Q: How can a small protein hold a surface where greasy and aromatic patches sit among many positive charges? The target is a plasmid stabilization system protein from Pseudomonadota, possibly one domain of it, and the binder is a 91-residue minibinder.
Target sequence: MKPAVFHPEALAELQEQAVFYEERSAGLGERFAVQVEAAVSLAVSMPGIGSPYRHGTRRVLPKDFPHSVVYREMADSLVILAVAPFKRKPAYWRHRK
Starting binder sequence: MISKKERELFIKEFLEIMGDYDYSEAFLNILVEKAKSPELLKLMIKAAKETYDDEKAYDDFEVFLAAFANGLLSEEEAKKELEEIIKKVEQ

Backbone model:
């Protein structure tokens, strides 16, 4: 299996969004982080499982959260380009590589 | 119970309100599956309308959606929280 590699801005999104949820509902940020990691693990094990998405990417959805884990399979890695809330402009992450 | 027609209407209306956002039908179906009444779905639609262009209000609504999808709110708690979100915006 190829390793998952988070783009720095995607890692920041995971961390910031987990804090956002946890500050507003105890335990919800932890649930978010768990579901994002599960979605990443699924994409690593089965890179084709995510739905085709914008700009040559795929996405998998963390269970029970209004977010997309956006990724692209590269030769040596599976790059996590965004942990994108549905409320952000579509493809705001398109410049990430 | 939520009828097929009520589900389809909820999804259509929600996506129309959030047209520039990237909501998935899969997430919206989770909300419908957890709701026990069409009245709750109507409150979610109203909250979506009231909050979508108010950043702070939308944050409260987003937290509500996640908490409800995660099973952390009863039907009555969900209605009360949505009513409070809507009331705060309508002031």
């Amino acid at each position: 299996m190829k390793p998952a590699v988070f783009h720095p801005e995607a890692l920041a999104e995971l961390q910031e969004q987990a804090v956002f949820y946890e500050e507003r509902s105890a335990g919800l940020g932890e649930r978010f982080a768990v579901q994002v990691e599960a979605a990443v693990s699924l994409a690593v094990s089965m890179p084709g499982i995510g739905s085709p998405y914008r700009h040559g990417t795929r996405r998998v959805l963390p269970k029970d959260f209004p977010h997309s884990v956006v990724y692209r399979e590269m030769a040596d890695s599976l790059v996590i380009l965004a942990v994108a809330p549905f409320k952000r402009k579509p493809a705001y992450w398109r410049h990430r590589k | 119970m939520i009828s097929k027609k009520e589900r389809e209407l909820f999804i259509k209306e929600f996506l129309e309100i959030m047209g520039d956002y990237d909501y998935s039908e899969a997430f919206l179906n989770i909300l419908v599956e957890k709701a026990k009444s069409p009245e709750l779905l109507k409150l979610m639609i109203k909250a979506a309308k009231e909050t979508y262009d108010d950043e702070k209000a939308y944050d409260d609504f987003e937290v509500f959606l996640a908490a409800f999808a995660n099973g952390l709110l009863s039907e009555e708690e969900a209605k009360k929280e949505l009513e409070e979100i809507i009331k705060k915006v309508e002031q």

A: The binder must cover the grease without burying charges unpaired. The target offers Phe20, Tyr21, Leu28, Phe65, Pro66 and Phe86, ringed by Arg24, Arg31, Arg54, Arg59, Lys87 and Arg88, with Asp64 as an acidic exception. The starting binder sets a loop (Tyr21 to Tyr23), Phe27 on helix 2 and one face of helix 4 against them. All structures and outcomes here are computed, not measured, so real binding could turn out differently.

Q: Start with D59N + A66L, both on helix 4. What happens?

A: The calculation disfavors this variant strongly, and the starting design stays the running best. Before the edits, Asp59 rests against the target's Phe20 and pairs with Lys87, while Ala66 sits against Tyr21 and Phe65. Afterwards the model gives no pose reliable enough to read contacts from. D59N removes a negative charge that faces a lysine, and A66L adds bulk at a close contact. Either could plausibly hurt, and this variant can't separate them.

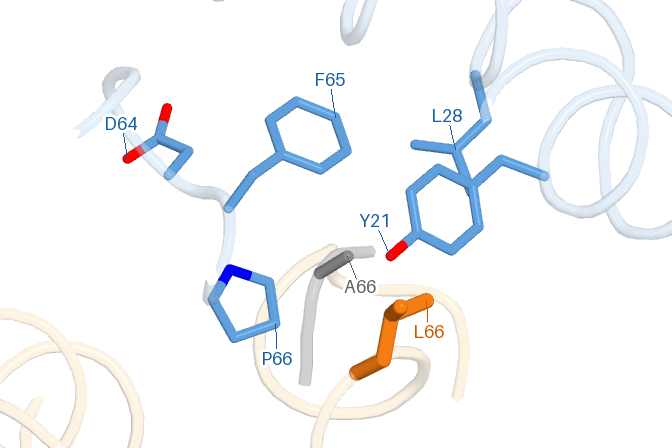
A66L, with the old side chain in gray, the new one in orange and target residues Tyr21, Leu28, Asp64, Phe65 and Pro66 in blue. Here and below, any dashes link polar atoms that lie close in one sampled model; a bond that most other predictions lack is treated as absent in the text.

Q: Next is A67L, one position along helix 4, made on the starting design.

A: This one is predicted to bind better, and it becomes the running best. Ala67 only grazes the target's Leu28, whereas Leu67 rests firmly against it. The binder's Leu72 also gains contact with Arg31, while Glu62 loses Tyr21 and Asn70 loses Leu28. The likely reason is simple: a larger greasy side chain meets a greasy partner.

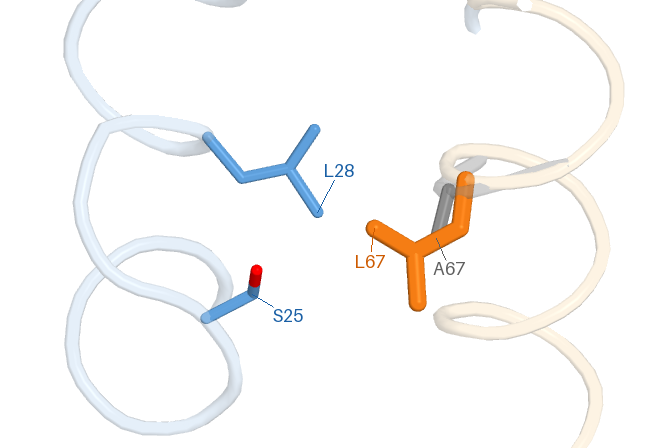
A67L beside the target's Ser25 and Leu28.

Q: On that design, what does K4E do, out on helix 1?

A: It makes no real difference to the prediction, so the running best stands. Neither Lys4 nor Glu4 has a steady contact with the target. Reversing a charge this far from the interface probably has little to act on.

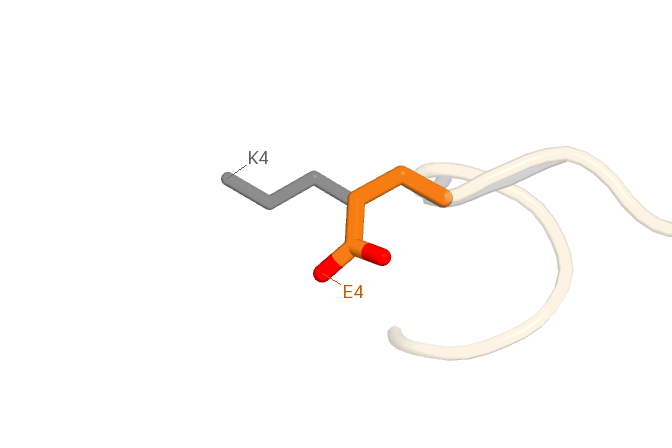
K4E, with no target residue close enough to be drawn.

Q: And D22L, in the loop that meets the target's arginines?

A: It scores level with the running best, which is kept. Asp22 has a hydrogen bond to the target's Tyr53 and a salt bridge with Arg54, and its backbone bonds to Arg59 and to the backbone of Phe86. Leu22 gives up the first two and the Phe86 bond, but keeps the backbone bond to Arg59 and lies against Tyr53, Arg54 and Pro90. Greasy contact may be making up for the lost polar bonds.

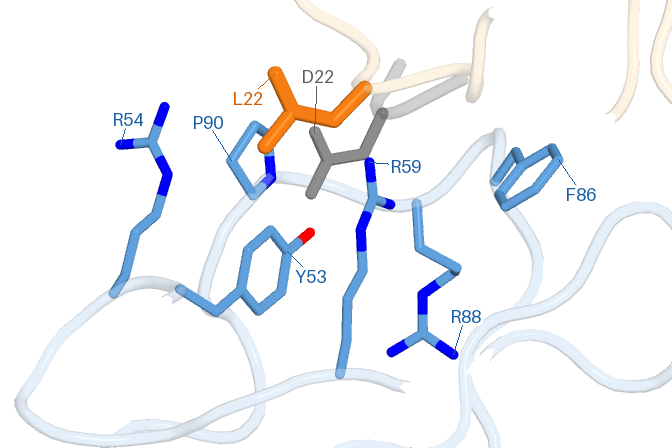
D22L among the target's Tyr53, Arg54, Arg59, Phe86, Arg88 and Pro90.

Q: Now L65Q, on helix 4.

A: The calculation favors it, and the edit is carried forward alongside A67L. Leu65 has no steady target contact, and Gln65 merely brushes the target's Pro66. Nearby, the binder's Glu62 gains a hydrogen bond to the target's Tyr21 and leans against it, though it no longer rests against Lys87. A polar side chain may simply suit this sparsely contacted position better than a greasy one.

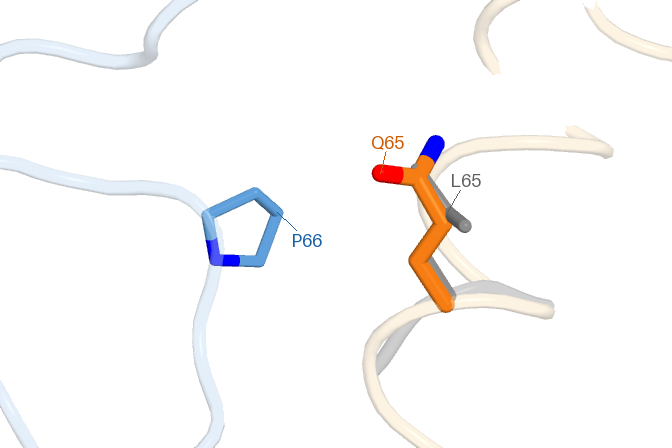
L65Q near the target's Pro66.

Q: What about Y58N, at the start of the helix 4 contacts?

A: No meaningful change is predicted, and the running best remains. Tyr58 rests against the target's Lys87, which the shorter Asn58 only skims. Around it, the binder's Ser24 picks up Phe86, while Tyr21 loses Phe86 and Glu62 loses Pro66. On this background, the aromatic contact with Lys87 seems to be worth little.

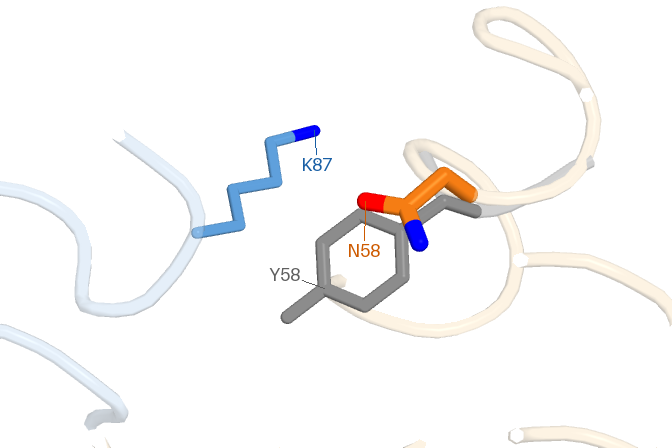
Y58N beside the target's Lys87.

Q: A69F comes next, toward the far end of helix 4.

A: It scores below the running best and is set aside. Ala69 touches the target's Asp64, and Phe69 still touches only Asp64. Elsewhere, the binder's Asp22 gains a salt bridge with Arg59 but loses Pro90, and Phe27 loses Asp64. A large aromatic ring probably gains little when its only neighbor is an acid.

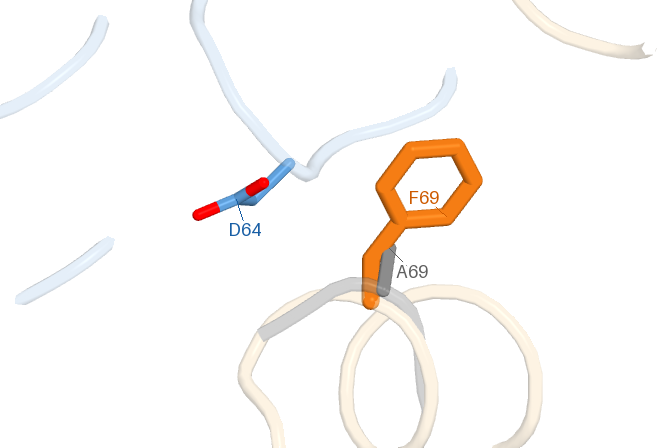
A69F against the target's Asp64.

Q: And I30V, on helix 2?

A: It is predicted to be harmless, but no improvement, so nothing is carried forward. Both Ile30 and Val30 just graze the target's Asp64. The two side chains are similarly greasy and differ little in size, which fits the flat result.

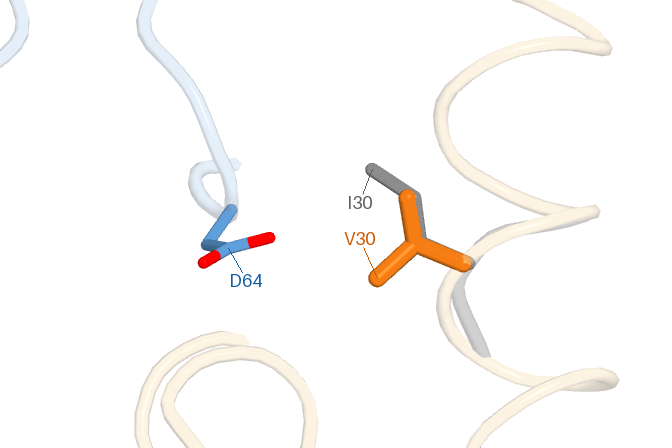
I30V near the target's Asp64.

Q: Then Y21E + L72I, which joins a loop edit to one just after helix 4.

A: The pair comes out even with the running best, which stays in place. The binder's Tyr21 touches the target's Phe86 and Lys87, but Glu21 turns to Arg54 and forms a salt bridge with it. Leu72 rests against Arg31, while Ile72 only skims Leu28 and Arg31. The binder's Asp22 also loses its contacts with Tyr53 and Pro90 and its backbone bond to Phe86. The new salt bridge may offset some of these losses, but the two edits' effects can't be told apart.

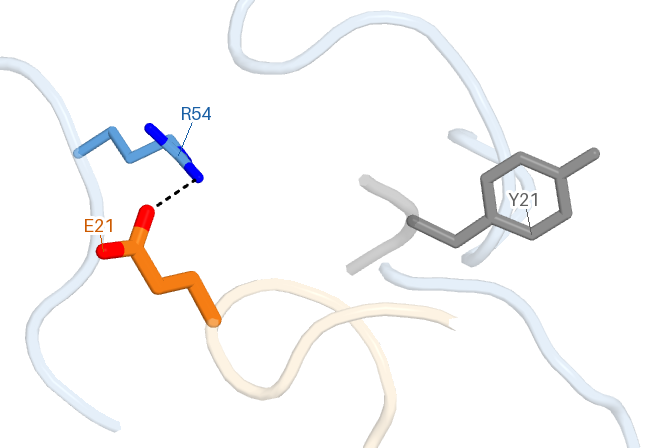
Y21E near the target's Arg54, with the old binder laid onto the new pose.

Q: Does the picture change with A69L + L72I?

A: Not in the prediction: this variant matches the running best without passing it. Leu69 keeps the contact with the target's Asp64 that Ala69 has, and Ile72 trades Leu72's contact with Arg31 for a light touch on Leu28. The binder's Asp22 gains a salt bridge with Arg59 and loses Pro90. Leucine at 69 looks tolerated in this pairing, though L72I could be masking a small effect.

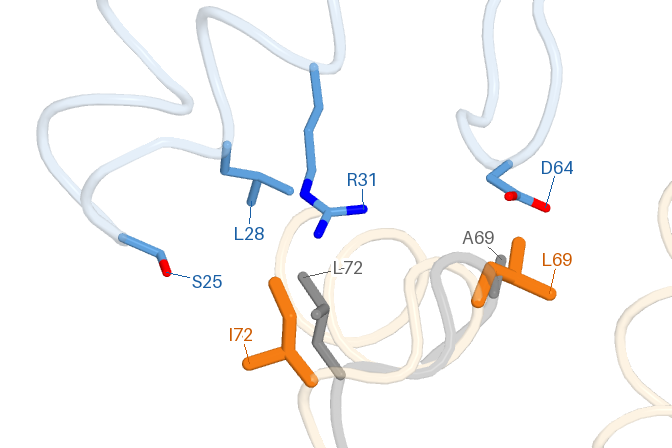
L72I and A69L with the target's Ser25, Leu28, Arg31 and Asp64.

Q: What does Y21F + E62Q do?

A: It is predicted to bind better, so both edits join the running best. Phe21 lacks tyrosine's hydroxyl and rests against the target's Lys87 and Arg88, no longer against Phe86. Glu62 has a salt bridge with Lys87 and a hydrogen bond to the target's Tyr21. Gln62 gives up the salt bridge but hydrogen-bonds to Gln17, Tyr21 and His67. A neutral amide may suit that polar cluster, but the credit belongs to the pair, since neither edit is tried alone.

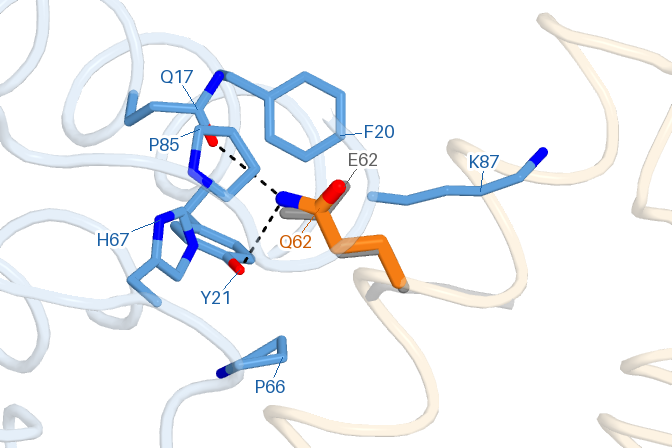
E62Q among the target's Gln17, Phe20, Tyr21, Pro66, His67, Pro85 and Lys87.

Q: On this new background, F27Y + A66I changes helix 2 and helix 4 together.

A: The calculation puts it far below the running best, which is unchanged. Tyr27 touches the same four target residues as Phe27: Asp64, Phe65, Pro66 and Phe86. Ile66 keeps Ala66's contacts with Tyr21 and Phe65 and adds Leu28 and Pro66. Meanwhile the binder's Gln62 loses its bond to His67, and Asn70 loses Phe65. Extra bulk at 66 may be disturbing its neighbors, but F27Y could also contribute.

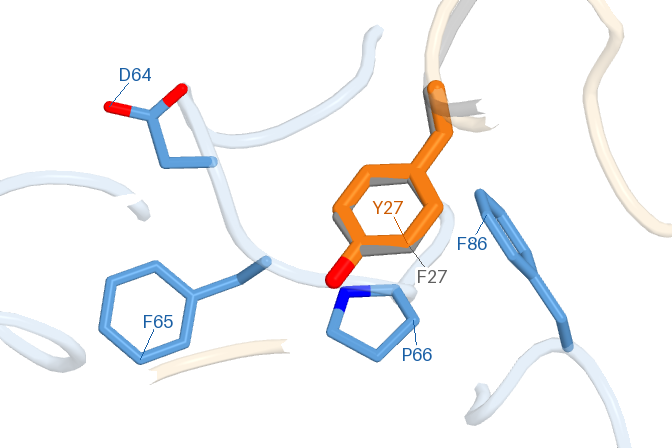
F27Y against the target's Asp64, Phe65, Pro66 and Phe86.

Q: Take Q62Y next, at a position already edited once.

A: It is predicted to bind worse, so Gln62 stays. Gln62 bonds to the target's Gln17, Tyr21 and His67. Tyr62 keeps only the His67 bond, adds bonds to the backbone of Pro66 and Phe86, and lies against Pro66, His67, Pro85 and Lys87. The binder's Asp59 even regains its salt bridge with Lys87. More contact doesn't pay here, perhaps because the bulky ring replaces a compact polar group that served two other partners.

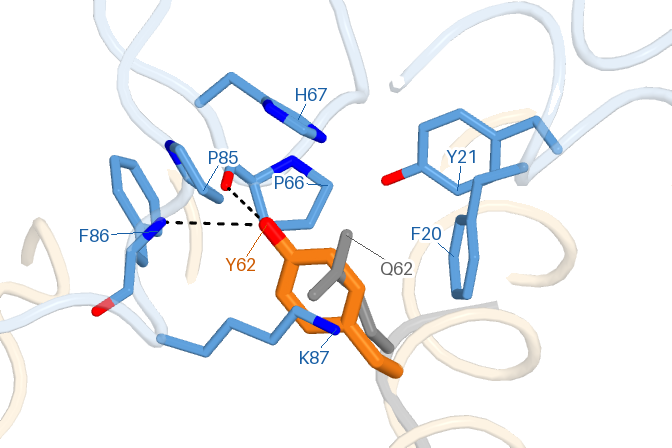
Q62Y with the target's Phe20, Tyr21, Pro66, His67, Pro85, Phe86 and Lys87.

Q: And N70S, near the end of helix 4?

A: The prediction hardly moves, and the running best is retained. Asn70 hydrogen-bonds to the target's Arg31 and to the backbone of Asp64, and rests against Phe65. The smaller Ser70 only brushes all three. Those bonds look well formed, yet losing them seems to cost little in the calculation.

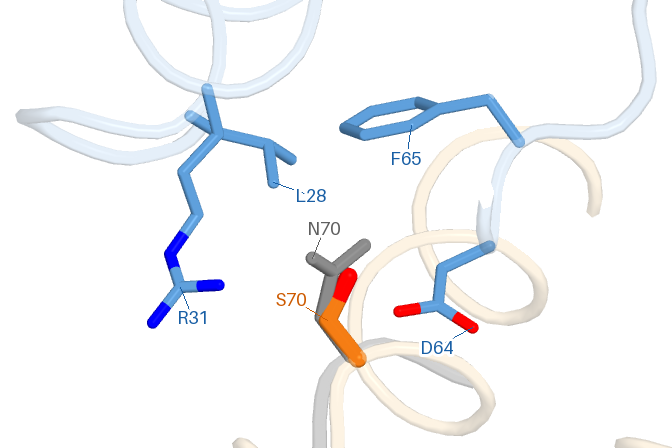
N70S near the target's Leu28, Arg31, Asp64 and Phe65.

Q: Back to position 67 for L67E.

A: It scores about the same as the running best, so Leu67 is kept. Glu67 leaves the target's Leu28 and instead touches Ser25, with a hydrogen bond. The binder's Ala66 picks up Leu28, while Leu72 loses Arg31. A polar contact appears able to stand in for the greasy one.

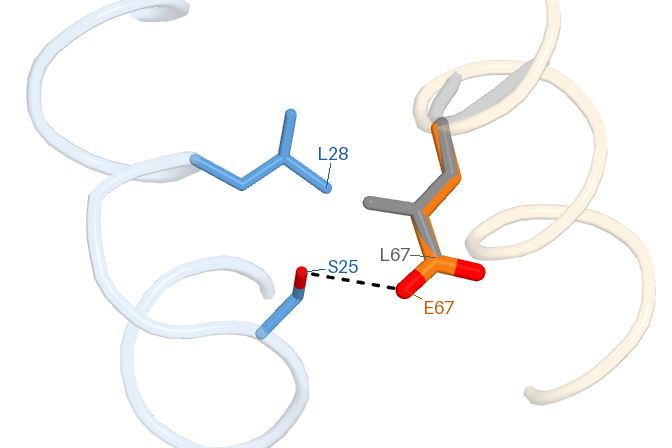
L67E beside the target's Ser25 and Leu28.

Q: Y58Q returns to another earlier position.

A: This variant is predicted to be harmful, and Tyr58 stays. As Asn58 did, Gln58 merely skims the target's Lys87 where Tyr58 rests against it. The binder's Met18 and Tyr52 also lose contacts with Lys87, although Asp59 regains its salt bridge there. Losing the aromatic contact can't be the whole story, because Y58N lost it at no clear cost. That earlier edit, however, was made before Y21F + E62Q.

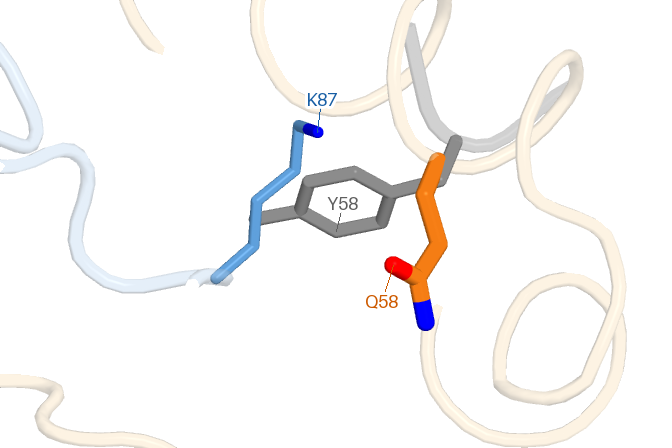
Y58Q beside the target's Lys87.

Q: What does A66I do by itself?

A: It is disfavored by the calculation, so Ala66 remains. As in the pair with F27Y, Ile66 reaches the target's Tyr21, Leu28, Phe65 and Pro66, while the binder's Gln62 loses His67 and Asn70 loses Phe65. Bulk at 66 thus appears harmful without help from F27Y. The pair falls further, which hints that F27Y adds a cost of its own.

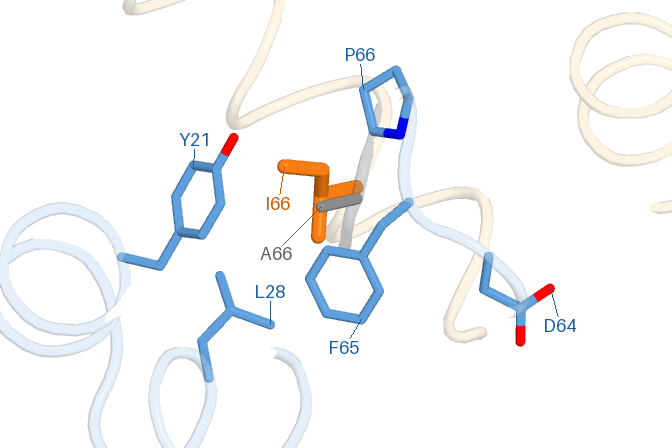
A66I among the target's Tyr21, Leu28, Asp64, Phe65 and Pro66.

Q: And L67I, which keeps position 67 greasy?

A: It scores below the running best, and Leu67 holds its place. Ile67 still rests against the target's Leu28. The binder's Phe21 gains Phe86 but loses Arg88, Met18 loses Lys87, and Asp59 regains its salt bridge with Lys87. These mixed changes don't explain the drop.

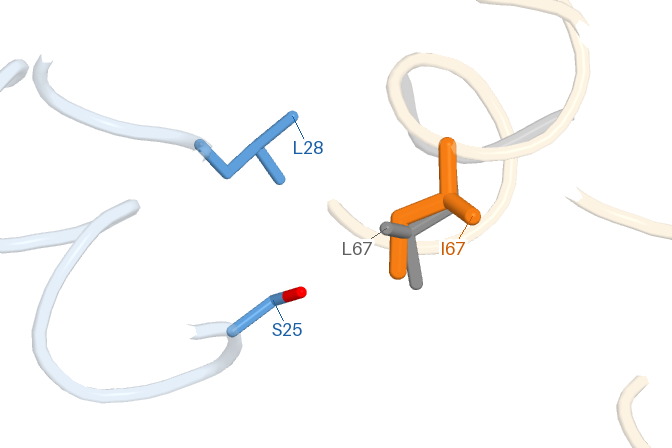
L67I beside the target's Ser25 and Leu28.

Q: Finally, F27M + L67G.

A: No clear difference is predicted, so neither edit is adopted. Met27 touches the same target residues as Phe27: Asp64, Phe65, Pro66 and Phe86. Gly67 only grazes Leu28, which the binder's Ala66 and Asn70 now touch, while Leu72 loses Arg31. Methionine is also greasy, which may be why the swap is tolerated, at least in this pairing.

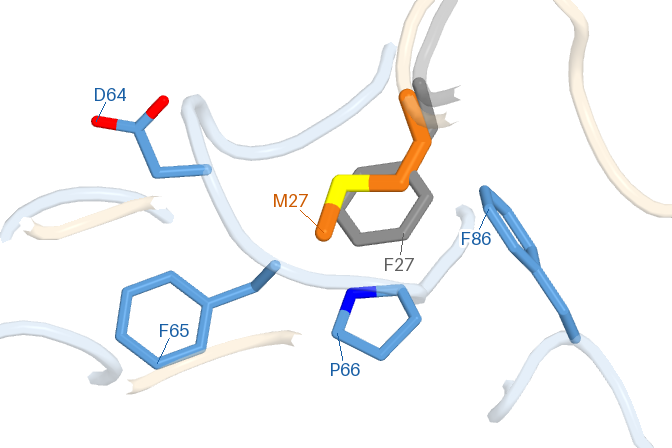
F27M against the target's Asp64, Phe65, Pro66 and Phe86.

Q: Which design does that leave on top?

A: The best is the one carrying A67L, L65Q and Y21F + E62Q, which is predicted to bind far better than the start.
Final binder sequence: MISKKERELFIKEFLEIMGDFDYSEAFLNILVEKAKSPELLKLMIKAAKETYDDEKAYDDFQVFQALFANGLLSEEEAKKELEEIIKKVEQ

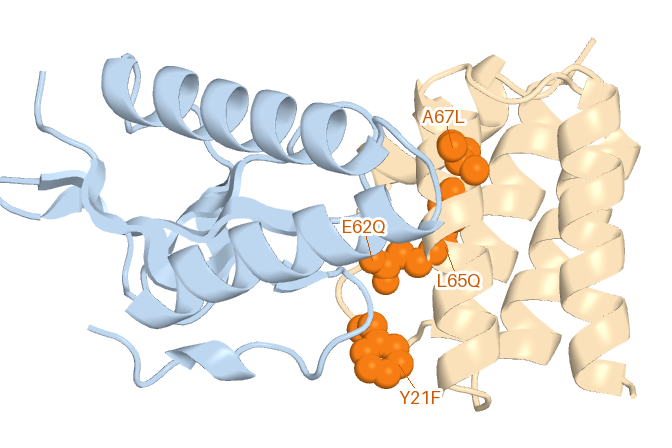
The whole final complex, with the target pale blue, the binder pale orange and the side chains that differ from the start as orange spheres.

Q: So what does this target want from a binder?

A: The predictions favor a compact helix 4 with its side chains matched to their neighbors. Position 66 wants to stay small: isoleucine there is harmful alone, and leucine appears in a variant that fails badly. Position 67 gains from leucine over alanine, but it isn't strictly greasy, since glutamate holds level and isoleucine does not. At 62, glutamine's hydrogen bonds to Gln17, Tyr21 and His67 score above tyrosine's broader contact, although its gain over glutamate came together with Y21F. Glutamine also scores above leucine at 65.

Position 27 calls for a greasy side chain against Phe65, Pro66 and Phe86. Phenylalanine serves, methionine looks tolerable, and tyrosine is doubtful, though both were tried only in pairs. Tyrosine at 58 is the safer choice beside Lys87, since glutamine hurts on the later background. Position 69 should avoid phenylalanine. Asp59 faces Phe20 and Lys87, and its loss is suspect but not isolated. Position 22 is more forgiving than its many bonds suggest, and so is 70. Above all, the predictions warn against equating more contact with better binding: A66I and Q62Y both touch more of the target and both score worse.